Mutational analysis of a nanobody designed against a DUF192 domain-containing protein

The target is a DUF192 domain-containing protein.

Target sequence: MDPKAMRRRQVTSLLLGSLAVLPALAARPAGAQQGPQRPLPAEPLTIITRDGKRHVFNVEMATDTEQQRIGLMFRQRVAPDGGMLFDWGRPMQSGMWMRNTITSLDMIFIKQDGTVDRIAERTVPRSEAVIQSNGPVRATLELAAGTAERLGIRVGDKVEQRIFGNG

Starting nanobody sequence, numbered sequentially along the chain: QVQLQESGGGLVQAGGSLRLSCTYSGQIEEIYLRGWFRQAPGKERETVATIHKKDGTTQYADAVKGRFTISRDNAKDTVYLEMNSLKPEDTAVYYCASGNVYGKLFFYDNWGQGTQVTVSS

Structure prediction before any mutation:
């Protein structure tokens, strides 16, 4: 999903087939998100650590622009075997931040082949610092804070999941 | 929409220096991060250095730490890359880019055309 396309259509085409309703909808403030989004459909994801152990998660799939914009904002807790996978659709330099995110997370940036590019552990709630990938990545995975340390997940480990063609 | 124009590329001997400039125009109020990237023949584009527009916070690729410096002049809407102690492996097309945040997302939405830097031995 391309955030640039969303910004081009900030109002997103207001007319035809709708009287004045579309202009009223377009006037709604961009910062109107007030609470967490409903749980997204989840899929299995496996992380294979250097000791050969397989760690299975059931992660919410954020695949459209609105799901990705909201992410885990306002979520009170992320389950130890849960999380959210942000599918960028293609490899790209990408970033995330913690705005409106009230629980700490581990952010794991993942290349197209499923290789872990970067891990940012125990991110600071509400921080507006952008956390960027090192190189082009296909996805970002957000897990409960401390998961990477607890399980020994490191840069270079393999992630298996449908979007990488390996799971 | 943001428009970007690079300048300052060229041919230089190993050990030499160059200064790249990138001027930003258009909807520059929407810029959160600016940066320099490079792509050598046959390789993927990689990050060189980035700088936050507002507070000037910088990040560097390991390969250029201590040799390259990114800086900004917000009054001129310009970002610079000072490249010192250049090596043949720094030979690449250098691109400037800018991006903004939307919800939790950040992407580099706008890219310059690129400027060639060639470092001869």
């Amino acid at each position: 999903m391309d955030p640039k396309a969303m910004r081009r259509r900030q109002v997103t085409s207001l007319l035809l087939g709708s009287l004045a309703v579309l202009p009223a909808l377009a006037a709604r403030p961009a910062g109107a998100q007030q609470g967490p989004q409903r749980p997204l459909p989840a899929e299995p994801l496996t992380i294979i650590t250097r000791d050969g152990k397989r760690h299975v998660f059931n992660v919410e799939m954020a695949t459209d622009t609105e799901q990705q914009r909201i992410g885990l904002m306002f979520r009170q807790r992320v389950a130890p075997d849960g999380g959210m996978l942000f599918d960028w659709g293609r490899p790209m330099q990408s970033g995330m931040w913690m705005r409106n995110t009230i629980t700490s997370l581990d952010m794991i940036f993942i290349k197209q082949d499923g290789t872990v590019d970067r891990i940012a552990e125990r991110t600071v709630p509400r921080s507006e610092a952008v956390i960027q990938s090192n190189g082009p990545v296909r996805a970002t995975l957000e897990l409960a804070a401390g998961t990477a340390e607890r399980l020994g997940i490191r840069v270079g480990d393999k992630v298996e999941q449908r979007i990488f063609g390996n799971g | 929409q943001v428009q970007l124009q690079e300048s300052g590329g060229g041919l230089v001997q190993a050990g030499g220096s160059l200064r790249l400039s990138c001027t930003y125009s258009g909807q520059i109020e929407e810029i959160y991060l600016r940066g320099w990237f490079r792509q050598a023949p046959g390789k993927e584009r990689e990050t060189v250095a980035t700088i936050h527009k507002k507070d000037g916070t910088t990040q560097y690729a390991d390969a250029v730490k201590g040799r390259f410096t990114i800086s900004r002049d917000n009054a001129k809407d310009t970002v610079y890359l000072e490249m010192n102690s250049l090596k043949p492996e720094d030979t690449a097309v250098y691109y400037c880019a800018s991006g903004n945040v939307y919800g939790k997302l950040f992407f580099y939405d706008n890219w310059g055309q690129g400027t060639q830097v060639t470092v001869s031995s």

All structures and binding outcomes are computed predictions, and none has been checked by experiment.

With K104Y, the binder likely ranks below the reference (the best design so far, initially the starting sequence). The CDR3 lysine forms a salt bridge with target E142 and hydrogen bonds with target T101 and the W97 backbone. Tyrosine replaces these with a hydrogen bond to E142 and retains the packing, so a bulky ring may suit this site poorly.

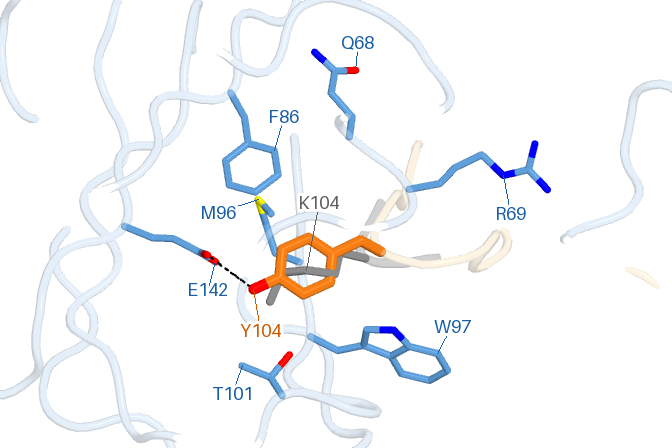
K104Y near target R69, W97, T101 and E142, with the old side chain gray, the new one orange and target residues blue. These views use one predicted model apiece and draw its polar contacts as dashes; the description keeps to bonds found in a majority of the models.

T50S seems to help predicted binding and is carried forward. In CDR2, threonine only grazes target Q132, whereas serine hydrogen-bonds to it, perhaps because losing the methyl group frees the hydroxyl to reorient. Binder Y102 meanwhile loses its packing against target R69.

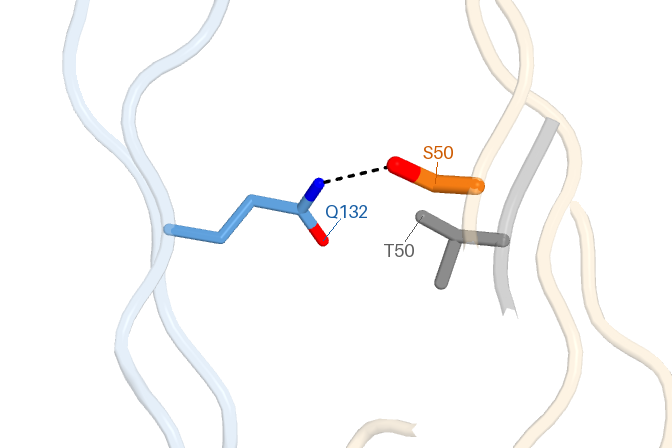
T50S beside target Q132.

With H52R and K104T together, predicted target engagement improves, and both mutations enter the reference. In CDR2, histidine rests against target A129, while arginine only brushes E128 and A129. Threonine gives up lysine's salt bridge and packing but keeps the backbone hydrogen bonds to target R69 and W97. The salt bridge thus appears dispensable, although neither mutation can be credited alone and the contacts do not explain the gain.

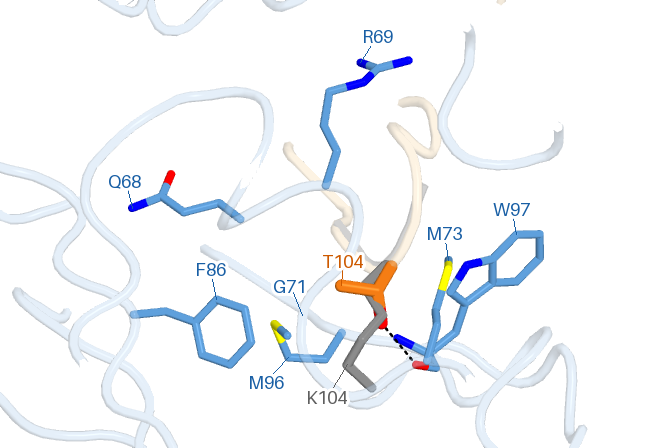
K104T near target R69, M73, M96 and W97.

The Q59F variant's predicted binding falls far short of the reference. The CDR2 glutamine hydrogen-bonds to the backbone of target V130. Phenylalanine has no polar group to do so and finds no lasting contact, which plausibly explains the loss.

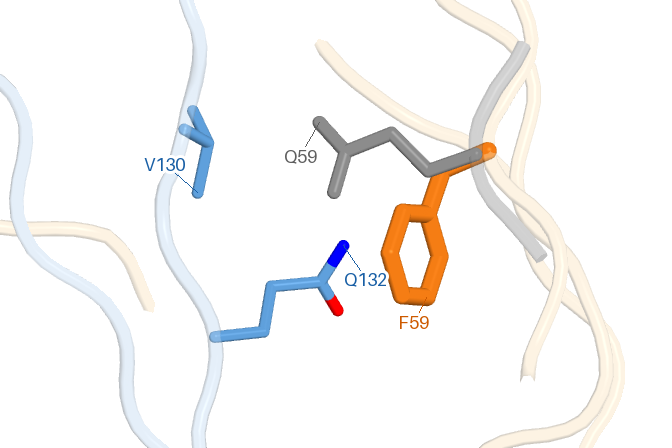
Q59F near target V130 and Q132.

With G103D and T104Y in CDR3, the binder likely ranks far below the reference. Aspartate gains a salt bridge with target R69, and tyrosine lies against target R69 and M73. However, both positions lose their hydrogen bonds to target W97, and position 104 also loses its backbone pairing with R69. The new contacts appear to be a poor substitute, though this trial does not separate the mutations.

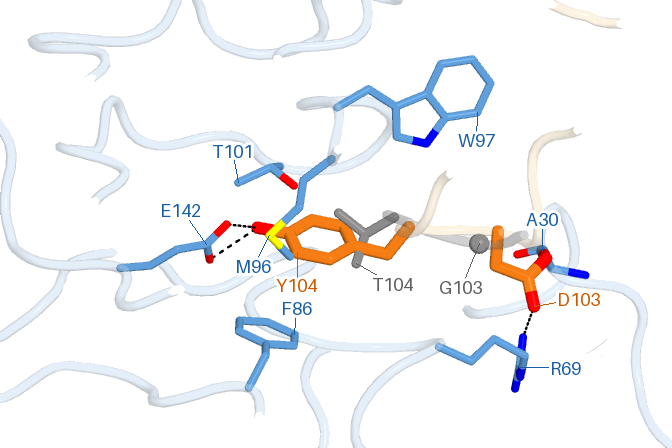
G103D and T104Y near target R69, M96 and W97.

Combining I31R and Y108F seems to hurt predicted binding severely. Neither residue at CDR1 position 31 contacts the target consistently. In CDR3, phenylalanine still touches target Q132 but, lacking tyrosine's hydroxyl, loses the hydrogen bond. The salt bridge from binder E44 to target K111 also disappears. These losses may contribute, but an effect of I31R cannot be excluded.

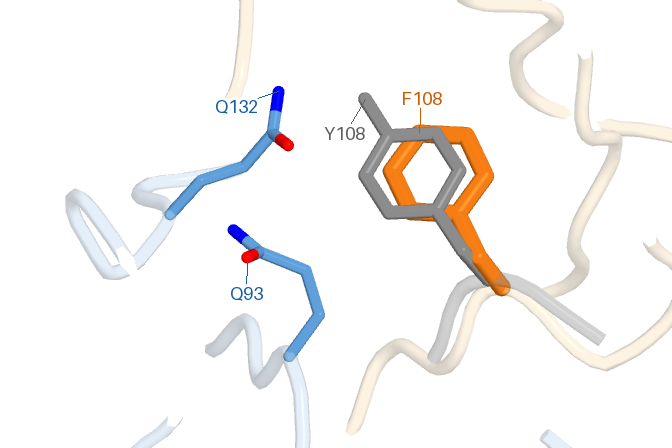
Y108F near target Q93 and Q132.

With F106L and F107S, predicted target engagement is greatly reduced. In the reference CDR3, F106 pairs its backbone with target G95 and rests against G95 and V130, while F107 contacts target W88, M92 and S94. The variant cannot be placed reliably on the target, so the loss of aromatic packing is only a possible explanation.

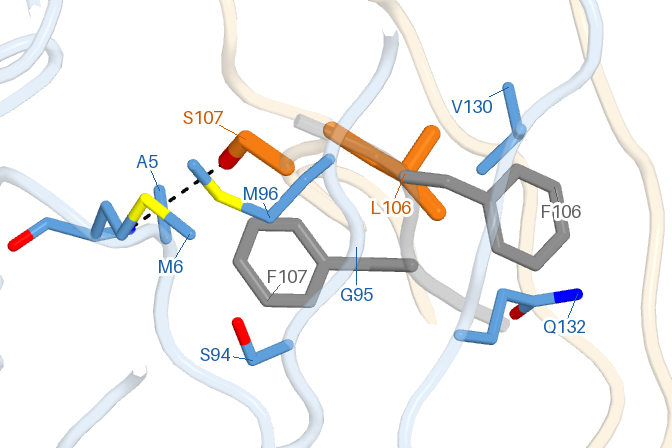
F106L and F107S near target S94, G95 and V130.

The variant carrying V101W and L105F underperforms the reference in predicted binding. Tryptophan extends this CDR3 contact from target W97 to G95, M96 and V130, while phenylalanine keeps leucine's contacts except target F86. Binder Y32 also loses its hydrogen bond to the target E128 backbone. The added bulk may disturb neighboring interactions.

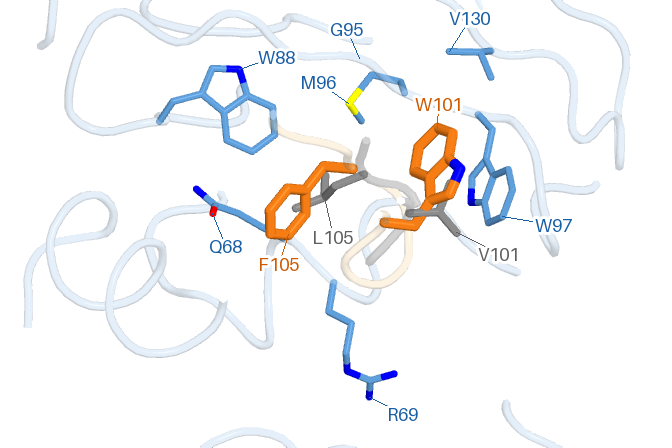
V101W and L105F near target W88, M96, W97 and V130.

With G103D alone, the binder likely ranks far below the reference. Aspartate again forms a salt bridge with target R69, and this time the backbone bond to target W97 survives, but binder F107 loses contact with target W88 and S94. Both trials containing G103D fare badly, suggesting that glycine permits a CDR3 shape that aspartate disrupts.

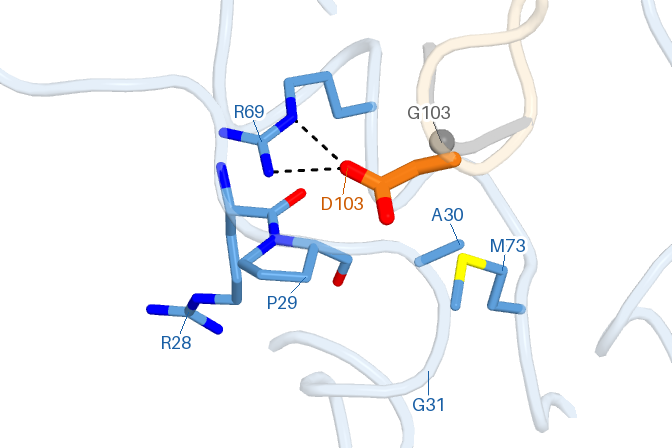
G103D near target A30, R69 and M73.

Pairing Y102L with D109Y seems not to matter for predicted binding, and the reference is retained. Both original CDR3 residues only skim the target. Leucine settles against target R69 and the new tyrosine has no stable partner, consistent with peripheral roles for these positions.

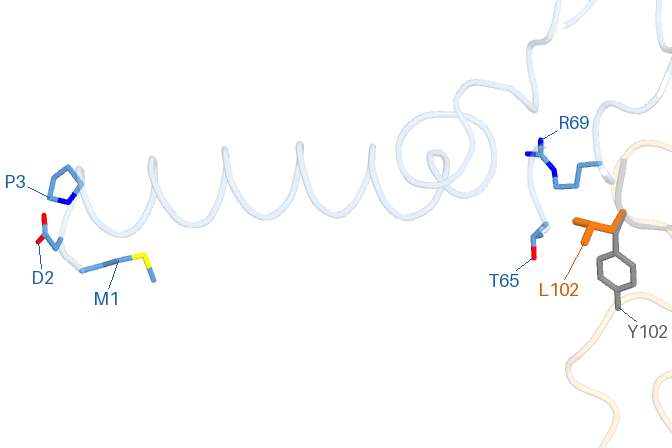
Y102L near target P3 and R69.

With V101L and F107T, modeled target engagement drops sharply. Leucine preserves valine's contact with target W97, but threonine reaches only target M92, losing phenylalanine's contacts with W88 and S94. Binder L105 also parts from target Q68. The missing ring is a plausible cause, although it is not isolated.

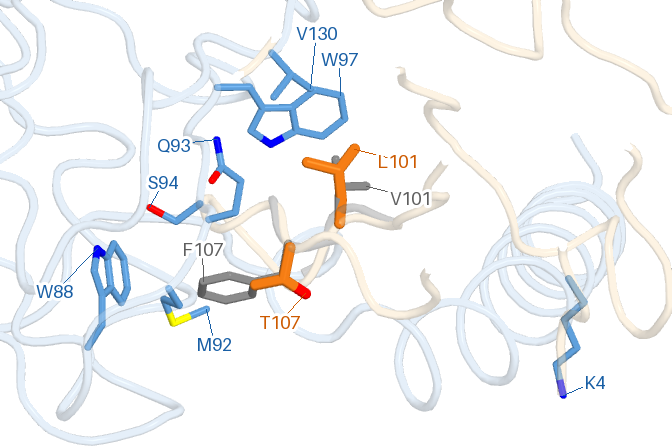
V101L and F107T near target W88, M92, S94 and W97.

The variant with Y102K and Y108K trails the reference in predicted binding by a wide margin. In the reference CDR3, Y102 only grazes target P3 and R69, while Y108 lies against target Q132 and hydrogen-bonds to it. No dependable binding mode emerges for the variant, so its contacts are unknown. Removal of the Y108 side chain or the added positive charge could be responsible.

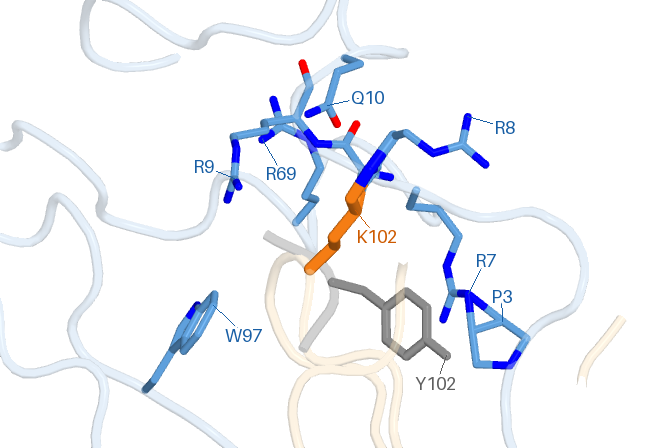
Y102K near target P3, R7, R69 and W97.

With Q59L, the binder likely ranks far below the reference. Like phenylalanine at this CDR2 position, leucine forfeits the hydrogen bond to the target V130 backbone and makes no persistent contact. The same result from two differently shaped hydrophobic residues points to glutamine's amide as the useful feature.

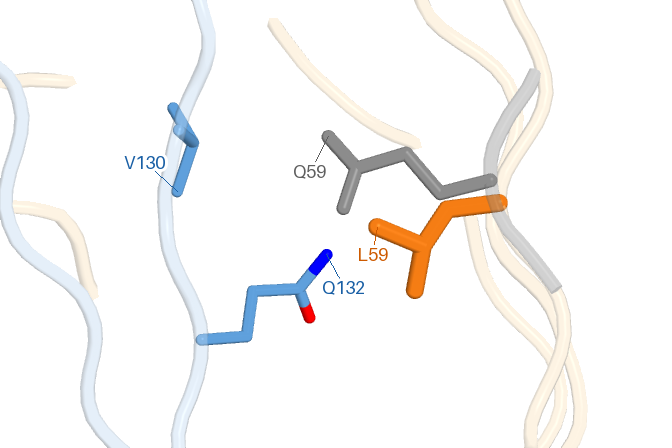
Q59L near target V130 and Q132.

Combining R52G and F106W seems to hurt predicted binding greatly. In the reference, R52 in CDR2 makes only glancing contact with target E128 and A129, whereas F106 in CDR3 sits against target G95 and V130. Tryptophan may be too large for that space, or glycine may loosen CDR2, but the variant's placement is too uncertain to tell.

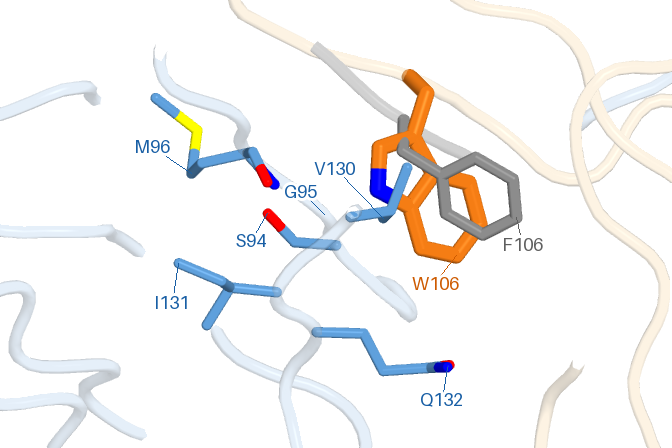
F106W near target G95, V130 and Q132.

With Y32V and Y108S, predicted target engagement is much reduced relative to the reference. Y32 in CDR1 contacts target W97 and V130 and hydrogen-bonds to the E128 backbone, while Y108 in CDR3 engages target Q132. The variant has no well-defined position on the target. Both replacements are probably too short to reproduce the tyrosine contacts, though their effects cannot be separated.

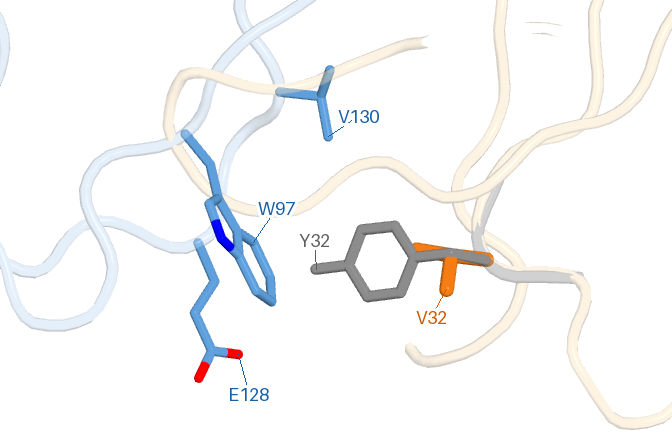
Y32V near target W97, E128 and V130, with the variant superimposed on the reference pose.

The best design overall carries T50S, H52R and K104T. It is predicted to bind far better than the starting nanobody, and its interface is modeled with confidence.

Final nanobody sequence: QVQLQESGGGLVQAGGSLRLSCTYSGQIEEIYLRGWFRQAPGKERETVASIRKKDGTTQYADAVKGRFTISRDNAKDTVYLEMNSLKPEDTAVYYCASGNVYGTLFFYDNWGQGTQVTVSS

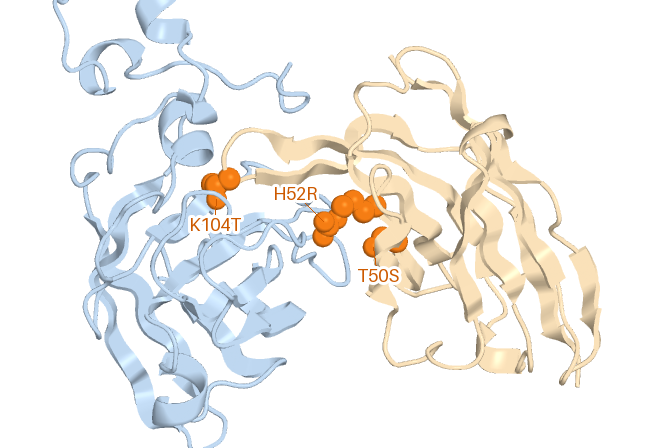
The final complex, with the target pale blue, the binder pale orange and the side chains that differ from the start as orange spheres.

Against this target, the predictions favor a CDR3 whose backbone hydrogen-bonds to target R69, G95 and W97. Within that loop they favor glycine at 103 and a small polar threonine at 104, the latter introduced only together with R52. They also favor keeping aliphatic V101 and L105 and aromatic F106 and F107 against the largely hydrophobic surface formed by target F86, W88, M92, M96, W97 and V130, although this evidence comes from paired mutations.

Around that core, the predictions favor side chains that hydrogen-bond to the target segment from E128 to Q132. Single mutations support serine at binder position 50 and glutamine at 59, and paired mutations suggest keeping tyrosine at 32 and 108. Framework residues F37, E44, T47 and W111 and the CDR1 residue L33 also contact the target but are untested. Binder positions 102 and 109 appear peripheral and accept leucine and tyrosine together. The predictions argue against hydrophobic residues at 59, aspartate at 103 and tyrosine at 104, and, less certainly, against adding bulk at 101, 105 or 106 or removing the ring at 107.